Mutating a minibinder against an Actinomycetota metallophosphoesterase

The target is a metallophosphoesterase from Actinomycetota.

Target sequence: MIRIAAAADIHCSEPLREHITHAFEQAAESADLVLLAGDLTTHGEPEQAAVLADACRDLQVPVVAVLGNHDYHANRSDEVCAVLSEAGIRVLQREFEIHEVNGVEVGIVGAKGFVGGFPGAELPDFGEPLLREVYRETTLEVEAIEAGLKAIAGCHRRIVLLHYAPIPETLIGEPESIWAFLGSSRLAAPIGAHRPDLVLHGHAHRGSFAGQLGPVPVRNVAVAVTGKDFELFDL

Starting binder: MFEELLKRAKAKRDEAKAKADEADKKGYDGESLSDYDIYQDFNAMFAVLVHMVEGNYDSDEDDYQAMFDFFLKLENDYEKER

Modelled complex:
């Protein structure tokens, strides 16, 4: 059995430095692995990423993350990733990773995810090439999730770490008019086919904690939803 | 006429940016962060429409008007629901 501490939408910034430092110390005492489901920074500035990096640099547990939409807002996401990687944080961008924790092999597929919506609440493309590029980006996310799930199929535990939502159940509480900006039902296809043990996401700050895709638990770990610095999972 | 549609799309693009900036200044809570995210998305969507109209892509004015009306409806629905 392994214990995971998970959070999304922590929106690091300098004013939060002491809080973030303390929260990660508590997570390291409580869990074997820390997973961060995007929006690591308030505005995607490297200085904000440094707050997270400083909290994690000497941490005695692995930290694995994906980026969220906020982490791109300043167009400096490469610098953000460099700051985080220097501190030992593994940022997955359409990638997978395998960790061994207490003799348990844990496979993690990480992708930001993207927009497009859900049946009845979809973004149309209007037949326009530029809007079809928006859908192509989500296709790339979906393909990476499937490839990652195939690669970790032999692991004792399998986790999908996303920022955007793969199902609408965890969006309940958000205005339906904006669900198309909060995720895409297309992300659910490889998850339903490969049936990982847990799916984590964030982004929907007014959404709901728990949802289900068949046998697969889907959890919205945005801090505003959980009301905690970290949510704990035993797998 | 494309000129009128373009003017209106630019106005909505700029309005959405201003609303996102206002939400950002309110700081931290989950509601303000949600507003920031969503108005950034509306800014981006109207900006895409501006780009298409300026480029005279292979759509006619009725198609661009339909895009504008769709985005406007999404924004109005959000304003009612939030």
């Amino acid at each position: 059995m392994i214990r995971i501490a998970a959070a999304a939408d922590i929106h690091c910034s300098e004013p939060l430095r002491e809080h973030i430092t303390h929260a990660f110390e508590q997570a390291a005492e409580s869990a074997d692995l820390v997973l961060l489901a995007g929006d690591l920074t308030t505005h995607g500035e490297p200085e904000q990423a440094a707050v997270l990096a400083d909290a994690c640099r000497d941490l005695q547990v692995p930290v694995v993350a994906v980026l969220g939409n906020h982490d791109y807002h300043a167009n400096r996401s490469d610098e953000v990733c460099a700051v985080l990687s220097e501190a030992g944080i593994r940022v997955l961008q359409r990638e997978f990773e395998i960790h061994e924790v207490n003799g348990v092999e844990v496979g993690i597929v990480g992708a930001k995810g993207f927009v497009g919506g859900f049946p009845g609440a979809e973004l149309p493309d209007f037949g326009e090439p530029l809007l079809r590029e928006v859908y192509r980006e989500t296709t790339l996310e979906v393909e990476a999730i499937e490839a990652g799930l195939k690669a970790i199929a032999g692991c004792h535990r399998r986790i999908v770490l996303l920022h955007y939502a793969p199902i609408p159940e965890t969006l309940i509480g958000e205005p339906e008019s904006i669900w198309a900006f909060l995720g895409s039902s297309r992300l659910a296809a490889p998850i339903g086919a490969h049936r990982p043990d847990l799916v984590l996401h964030g982004h929907a700050h007014r959404g709901s904690f728990a949802g289900q895709l068949g046998p697969v638990p889907v959890r919205n770990v945005a801090v505003a939803v959980t009301g905690k610095d970290f949510e704990l999972f035993d797998l | 006429m494309f000129e009128e549609l373009l003017k209106r799309a630019k106005a909505k693009r700029d309005e959405a940016k201003a609303k996102a900036d206002e939400a950002d200044k309110k700081g931290y809570d989950g509601e303000s962060l949600s507003d920031y995210d969503i108005y950034q998305d509306f800014n981006a969507m109207f900006a895409v429409l501006v780009h298409m109209v300026e480029g005279n892509y292979d759509s006619d004015e009725d198609d661009y008007q339909a895009m504008f009306d769709f985005f406007l409806k999404l924004e109005n629905d959000y304003e009612k629901e939030r």

All structures here are models, and the effects on binding are estimated from them without any experimental test.

The first variant changes the binder's E to K at position 81, for a predicted loss. In helix 3 of the starting design, E81 rests against the target's P175 and hydrogen-bonds to S177 and the backbone of E176. Lysine reverses the charge and cannot accept hydrogen bonds through its side chain, which may be why the model no longer places the binder reliably. The starting design remains the incumbent, the best so far.

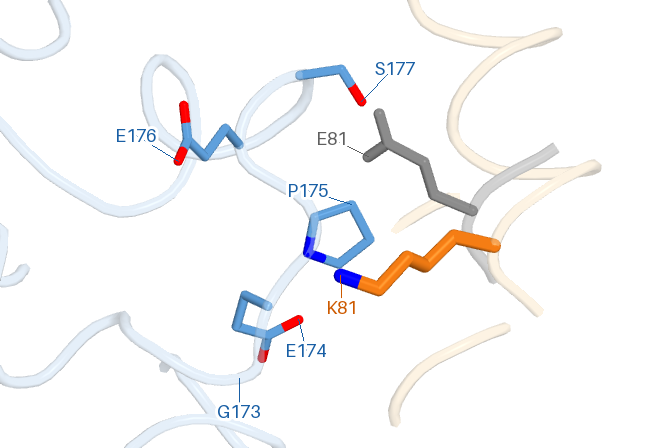
E to K at position 81 beside the target's P175, E176 and S177, with the old side chain gray, the new one orange and target residues blue. In every panel, a dashed line is a polar contact in that particular model; the discussion ignores those that don't recur across predictions.

Changing H to L at position 51 is predicted to be about neutral. This helix 2 histidine only grazes the target's L130, and leucine finds no lasting contact. Elsewhere, binder L74 meets target S177, while binder D35 and E81 lose their respective bonds to target R206 and S177. The mutation is not kept.

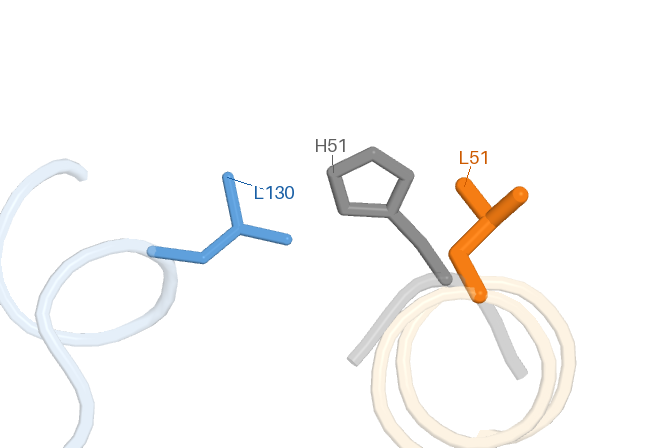
H to L at position 51, with the target's L130.

With D to W at position 77, the result is a predicted loss. D77, in helix 3, just brushes the target's S177, yet the tryptophan variant has no dependable binding mode. So large a ring may not fit beside that target loop.

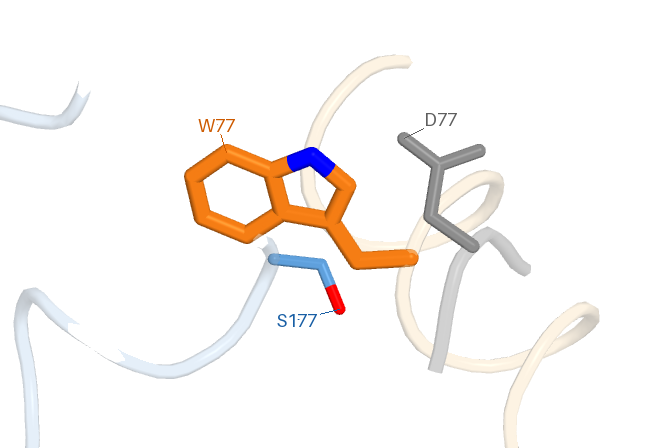
D to W at position 77 near the target's S177, overlaid on the incumbent's pose.

Q to R at position 40 brings a predicted gain. The helix 2 glutamine has no stable partner, whereas arginine lies against the target's H73 and hydrogen-bonds to it. Its longer reach and flat, hydrogen-donating tip probably suit the histidine ring. Binder L74 also meets target S177, though binder D35 loses its salt bridge to target R206 and binder E81 its bond to the target's E176 backbone. This variant becomes the incumbent.

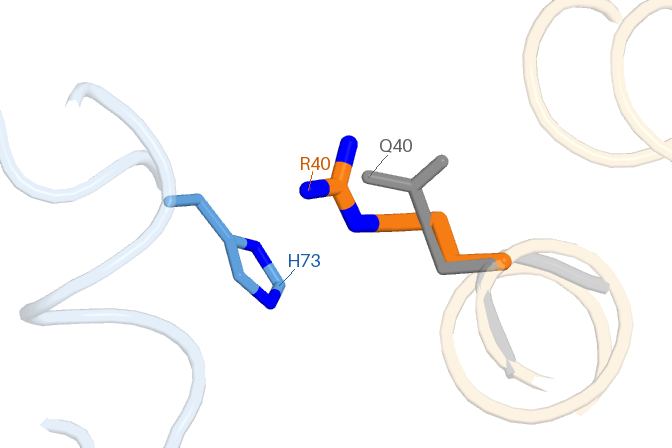
Q to R at position 40, with the target's H73.

Pairing F to M at position 71 with E to P at position 81 gives a predicted loss. In helix 3, F71 lightly touches the target's L123, F126 and F181, while E81 contacts its P175 and S177. The variant's placement is uncertain. Proline, like lysine earlier, removes glutamate's hydrogen-bonding tip, but the effects of the two mutations cannot be separated.

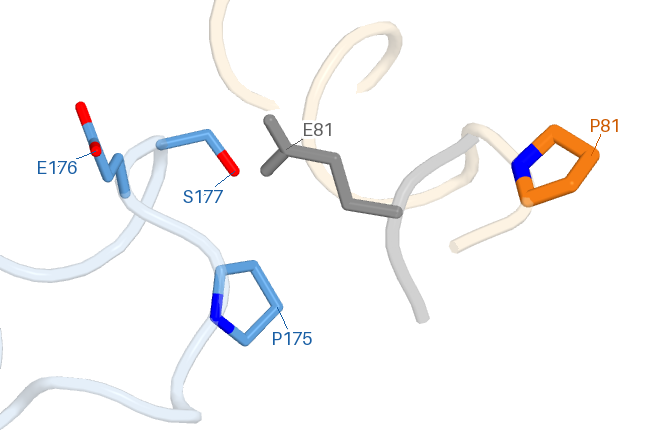
E to P at position 81 near the target's P175, E176 and S177, overlaid on the incumbent's pose.

M to I at position 52, together with M to I at position 67, yields a predicted gain. In helix 2, I52 keeps methionine's contacts with the target's E128 and L130. In helix 3, I67 stays on the target's F126 but gives up L131. Binder V48 now meets target L130, and binder D63 no longer sits near the similarly charged target E128. Better nonpolar fit or less repulsion could account for the gain, but neither mutation can be credited alone. Both join R40 in the new incumbent.

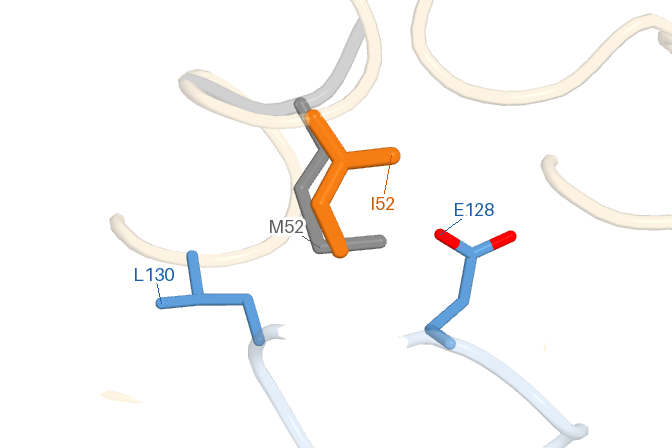
M to I at position 52, with the target's E128 and L130.

A large predicted loss follows Y to Q at position 28. This loop tyrosine only skims the target's T42, so its contacts do little to explain why the glutamine variant lacks a convincing pose. The ring may help shape the binder's own loop.

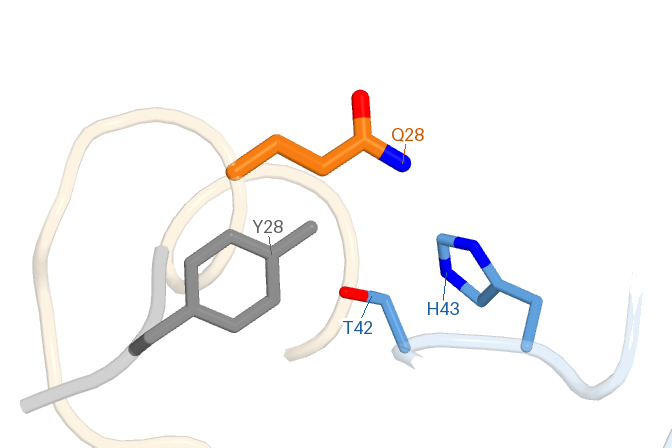
Y to Q at position 28 near the target's T42 and H43, overlaid on the incumbent's pose.

D to A at position 41 produces a large predicted loss. Both side chains lie against the target's F181 from helix 2, so the contacts leave the result unexplained. Keeping a partner does not guarantee that a substitution is harmless.

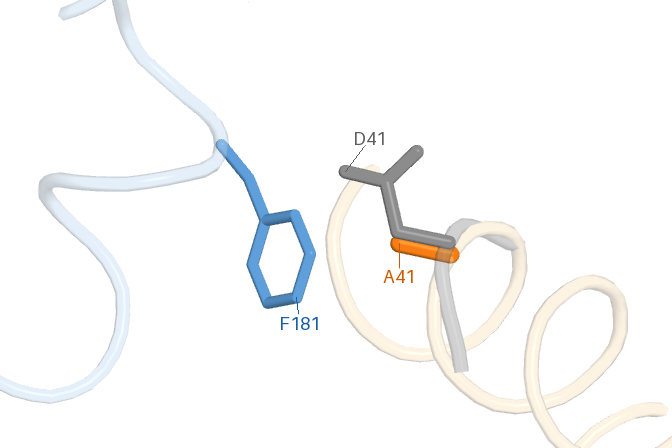
D to A at position 41, with the target's F181.

For G to V at position 30, the predicted loss is large. G30, in helix 2, passes close to the target's H205 and R206, and with valine the model cannot settle on a complex. A branched side chain may crowd this spot or restrict a backbone shape that glycine allows.

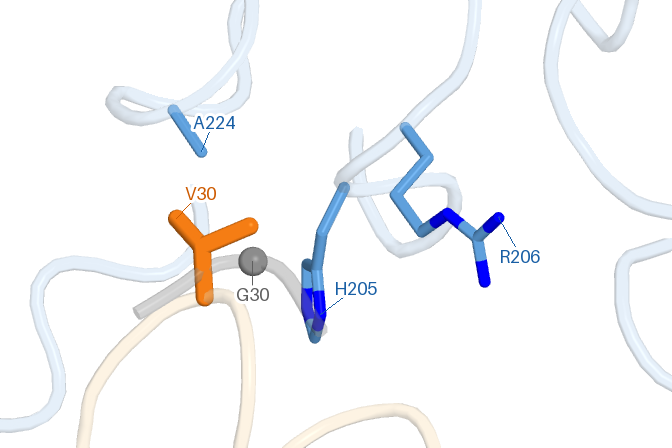
G to V at position 30 near the target's H205 and R206, overlaid on the incumbent's pose.

Replacing Y with N at position 78 causes a large predicted loss. From helix 3, Y78 covers the target's P175 and I178, and its backbone hydrogen-bonds to S177. Small, polar asparagine probably cannot cover that nonpolar surface, and no trustworthy pose emerges.

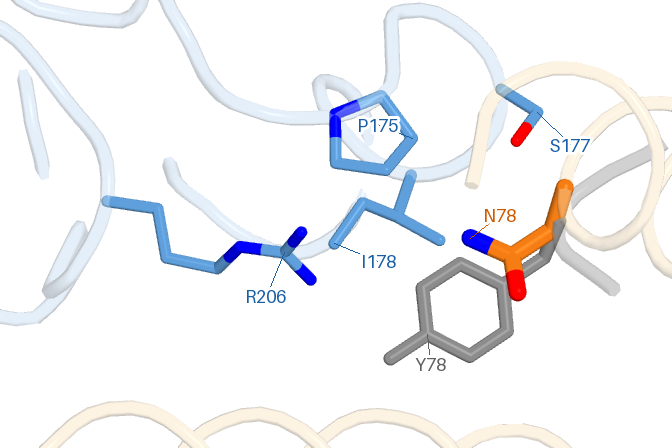
Y to N at position 78, with the target's P175, S177, I178 and R206.

F to D at position 70 registers as a predicted loss. The helix 3 phenylalanine nestles against the target's P124 and F126, an oily patch ill suited to a charge, and aspartate holds no stable contact. The binder shifts, gaining contacts with the target's R206 but losing others, including the hydrogen bond from binder D37 to target N69.

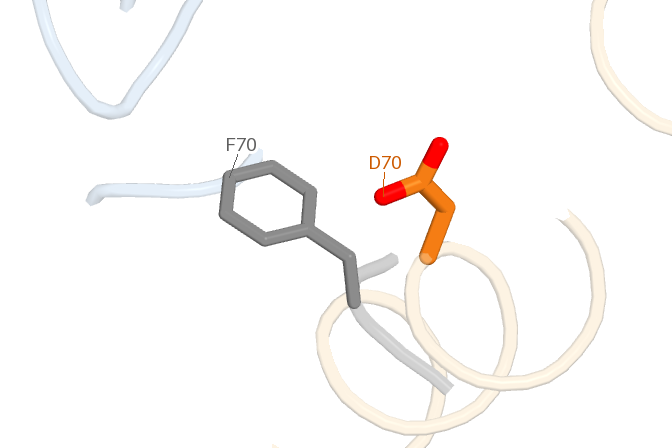
F to D at position 70, with the old binder overlaid on the new pose and no target residue near enough to draw.

Combining G to V at position 30 with D to A at position 41 leads to a large predicted loss. The original residues lie by the target's H205 and R206 and against its F181, respectively, and the variant cannot be positioned with confidence. Each mutation already fares badly alone, and neither rescues the other.

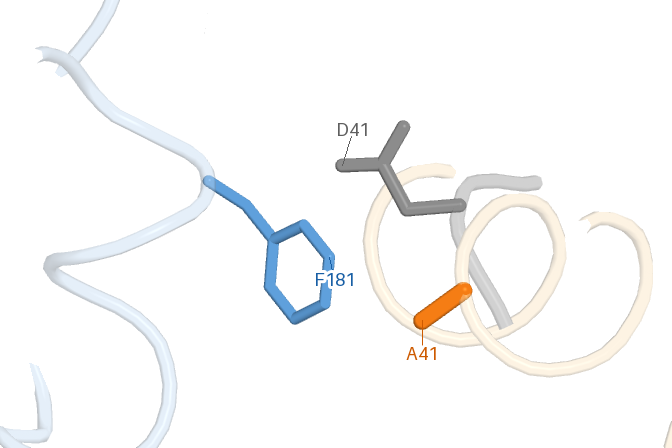
D to A at position 41 near the target's F181, overlaid on the incumbent's pose.

F to Y at position 42 comes out as a large predicted loss. F42, in helix 2, leans on the target's F181, and the tyrosine variant has no reliable pose. The only addition is a hydroxyl, which suggests that this site lacks either room or a polar partner for it.

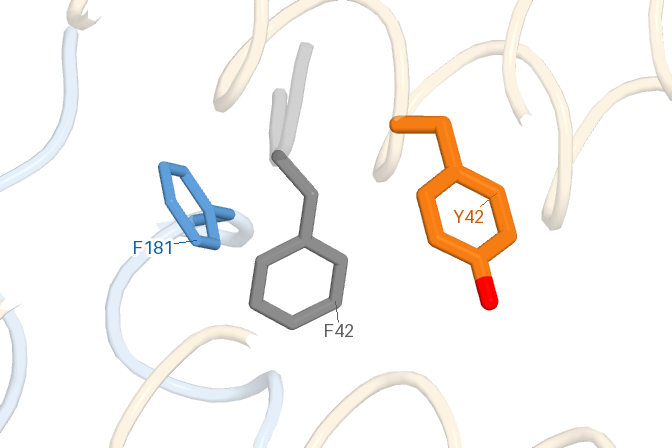
F to Y at position 42, with the target's F181.

Changing D to E at position 24 results in a predicted loss. Either acid, on helix 1, touches and hydrogen-bonds to the target's H43. Binder Y28 and I38 gain contacts with target H43 and F181, respectively, but binder D37 loses its bond to target N69. The longer side chain may nudge the binder out of position.

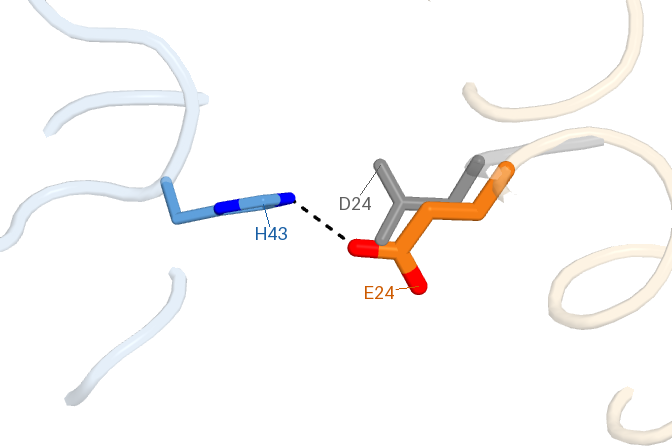
D to E at position 24, with the target's H43.

F to H at position 70 incurs a large predicted loss. Histidine still lies on the target's P124 and F126. Binder Y28 gains a hydrogen bond to target H43, while binder D37 again loses its bond to target N69. Together with the aspartate result, this suggests that the patch prefers a nonpolar partner, although the contacts do not explain why histidine fares so poorly.

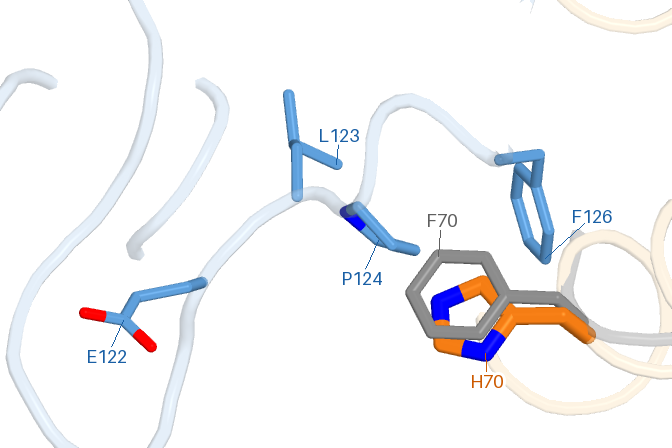
F to H at position 70, with the target's E122, L123, P124 and F126.

L to M at position 74 delivers a large predicted gain. In the incumbent, this helix 3 leucine sits on the target's F181, while methionine also reaches L123, S177 and I178. Its longer, flexible chain appears to fill the space between them better. Binder I38 also gains target F181, and binder F42 gains target I178. This variant takes over as the incumbent.

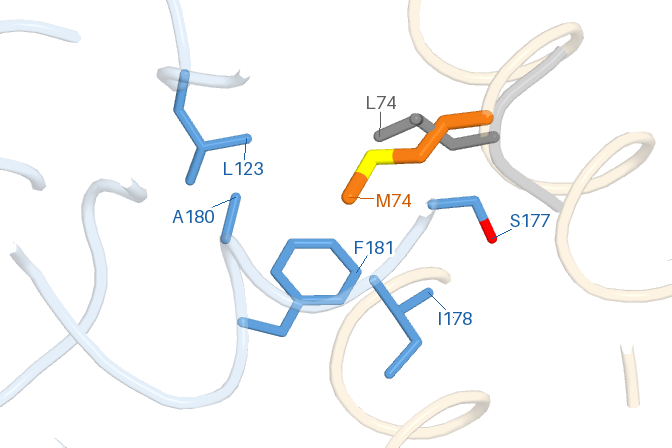
L to M at position 74, with the target's L123, S177, I178, A180 and F181.

L to P at position 33, along with V to A at position 48, amounts to a large predicted loss. In helix 2, L33 lies against the target's H11 and H205, and V48 against its L130 and L131. The variant's placement is unresolved. Proline could distort the helix and alanine offers less nonpolar surface, so either or both may be responsible.

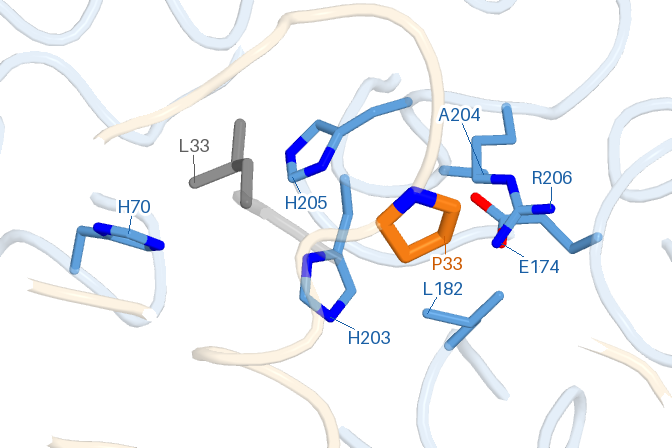
L to P at position 33 near the target's H203, H205 and R206, overlaid on the incumbent's pose.

The best design overall carries R40, I52, I67 and M74. It shows a large predicted gain over the start, and its interface is modeled with confidence.

Final binder: MFEELLKRAKAKRDEAKAKADEADKKGYDGESLSDYDIYRDFNAMFAVLVHIVEGNYDSDEDDYQAIFDFFLKMENDYEKER

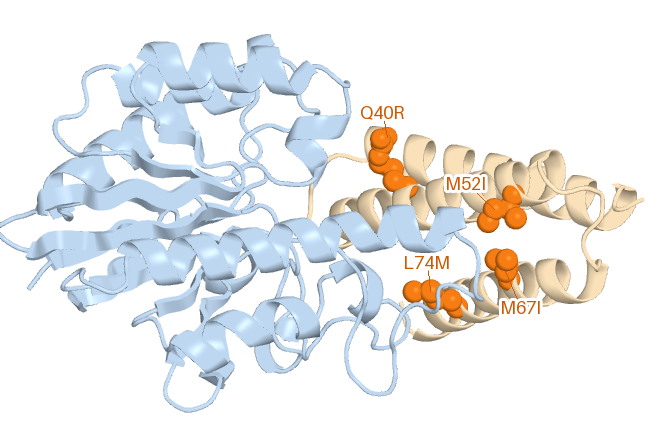
The final complex, with the target pale blue, the binder pale orange and side chains that differ from the start as orange spheres.

The predictions favor close nonpolar packing around the target's L123, I178 and F181, with methionine at binder position 74 and phenylalanine at 42, supported by I38 and M45. They also favor an aromatic binder Y78 over target P175 and I178, and a nonpolar binder F70 on target P124 and F126. Binder V48, I52 and I67 extend the packing to target L130, L131 and F126, though none is tested alone.

On the polar side, the models favor binder R40 at target H73, D24 at target H43 and E81 at target S177. Binder D37 hydrogen-bonds to target N69 and H70, and several losing variants break the N69 bond. Nearby, binder Y36 meets target H70 and H73, and binder L33 meets target H11 and H205. Binder Y28, G30 and D41 appear worth preserving, even where their contacts do not show why. The predictions argue against more polar side chains at positions 42, 70 and 78, added bulk at 30 and 77, a longer acid at 24 and a reversed charge at 81.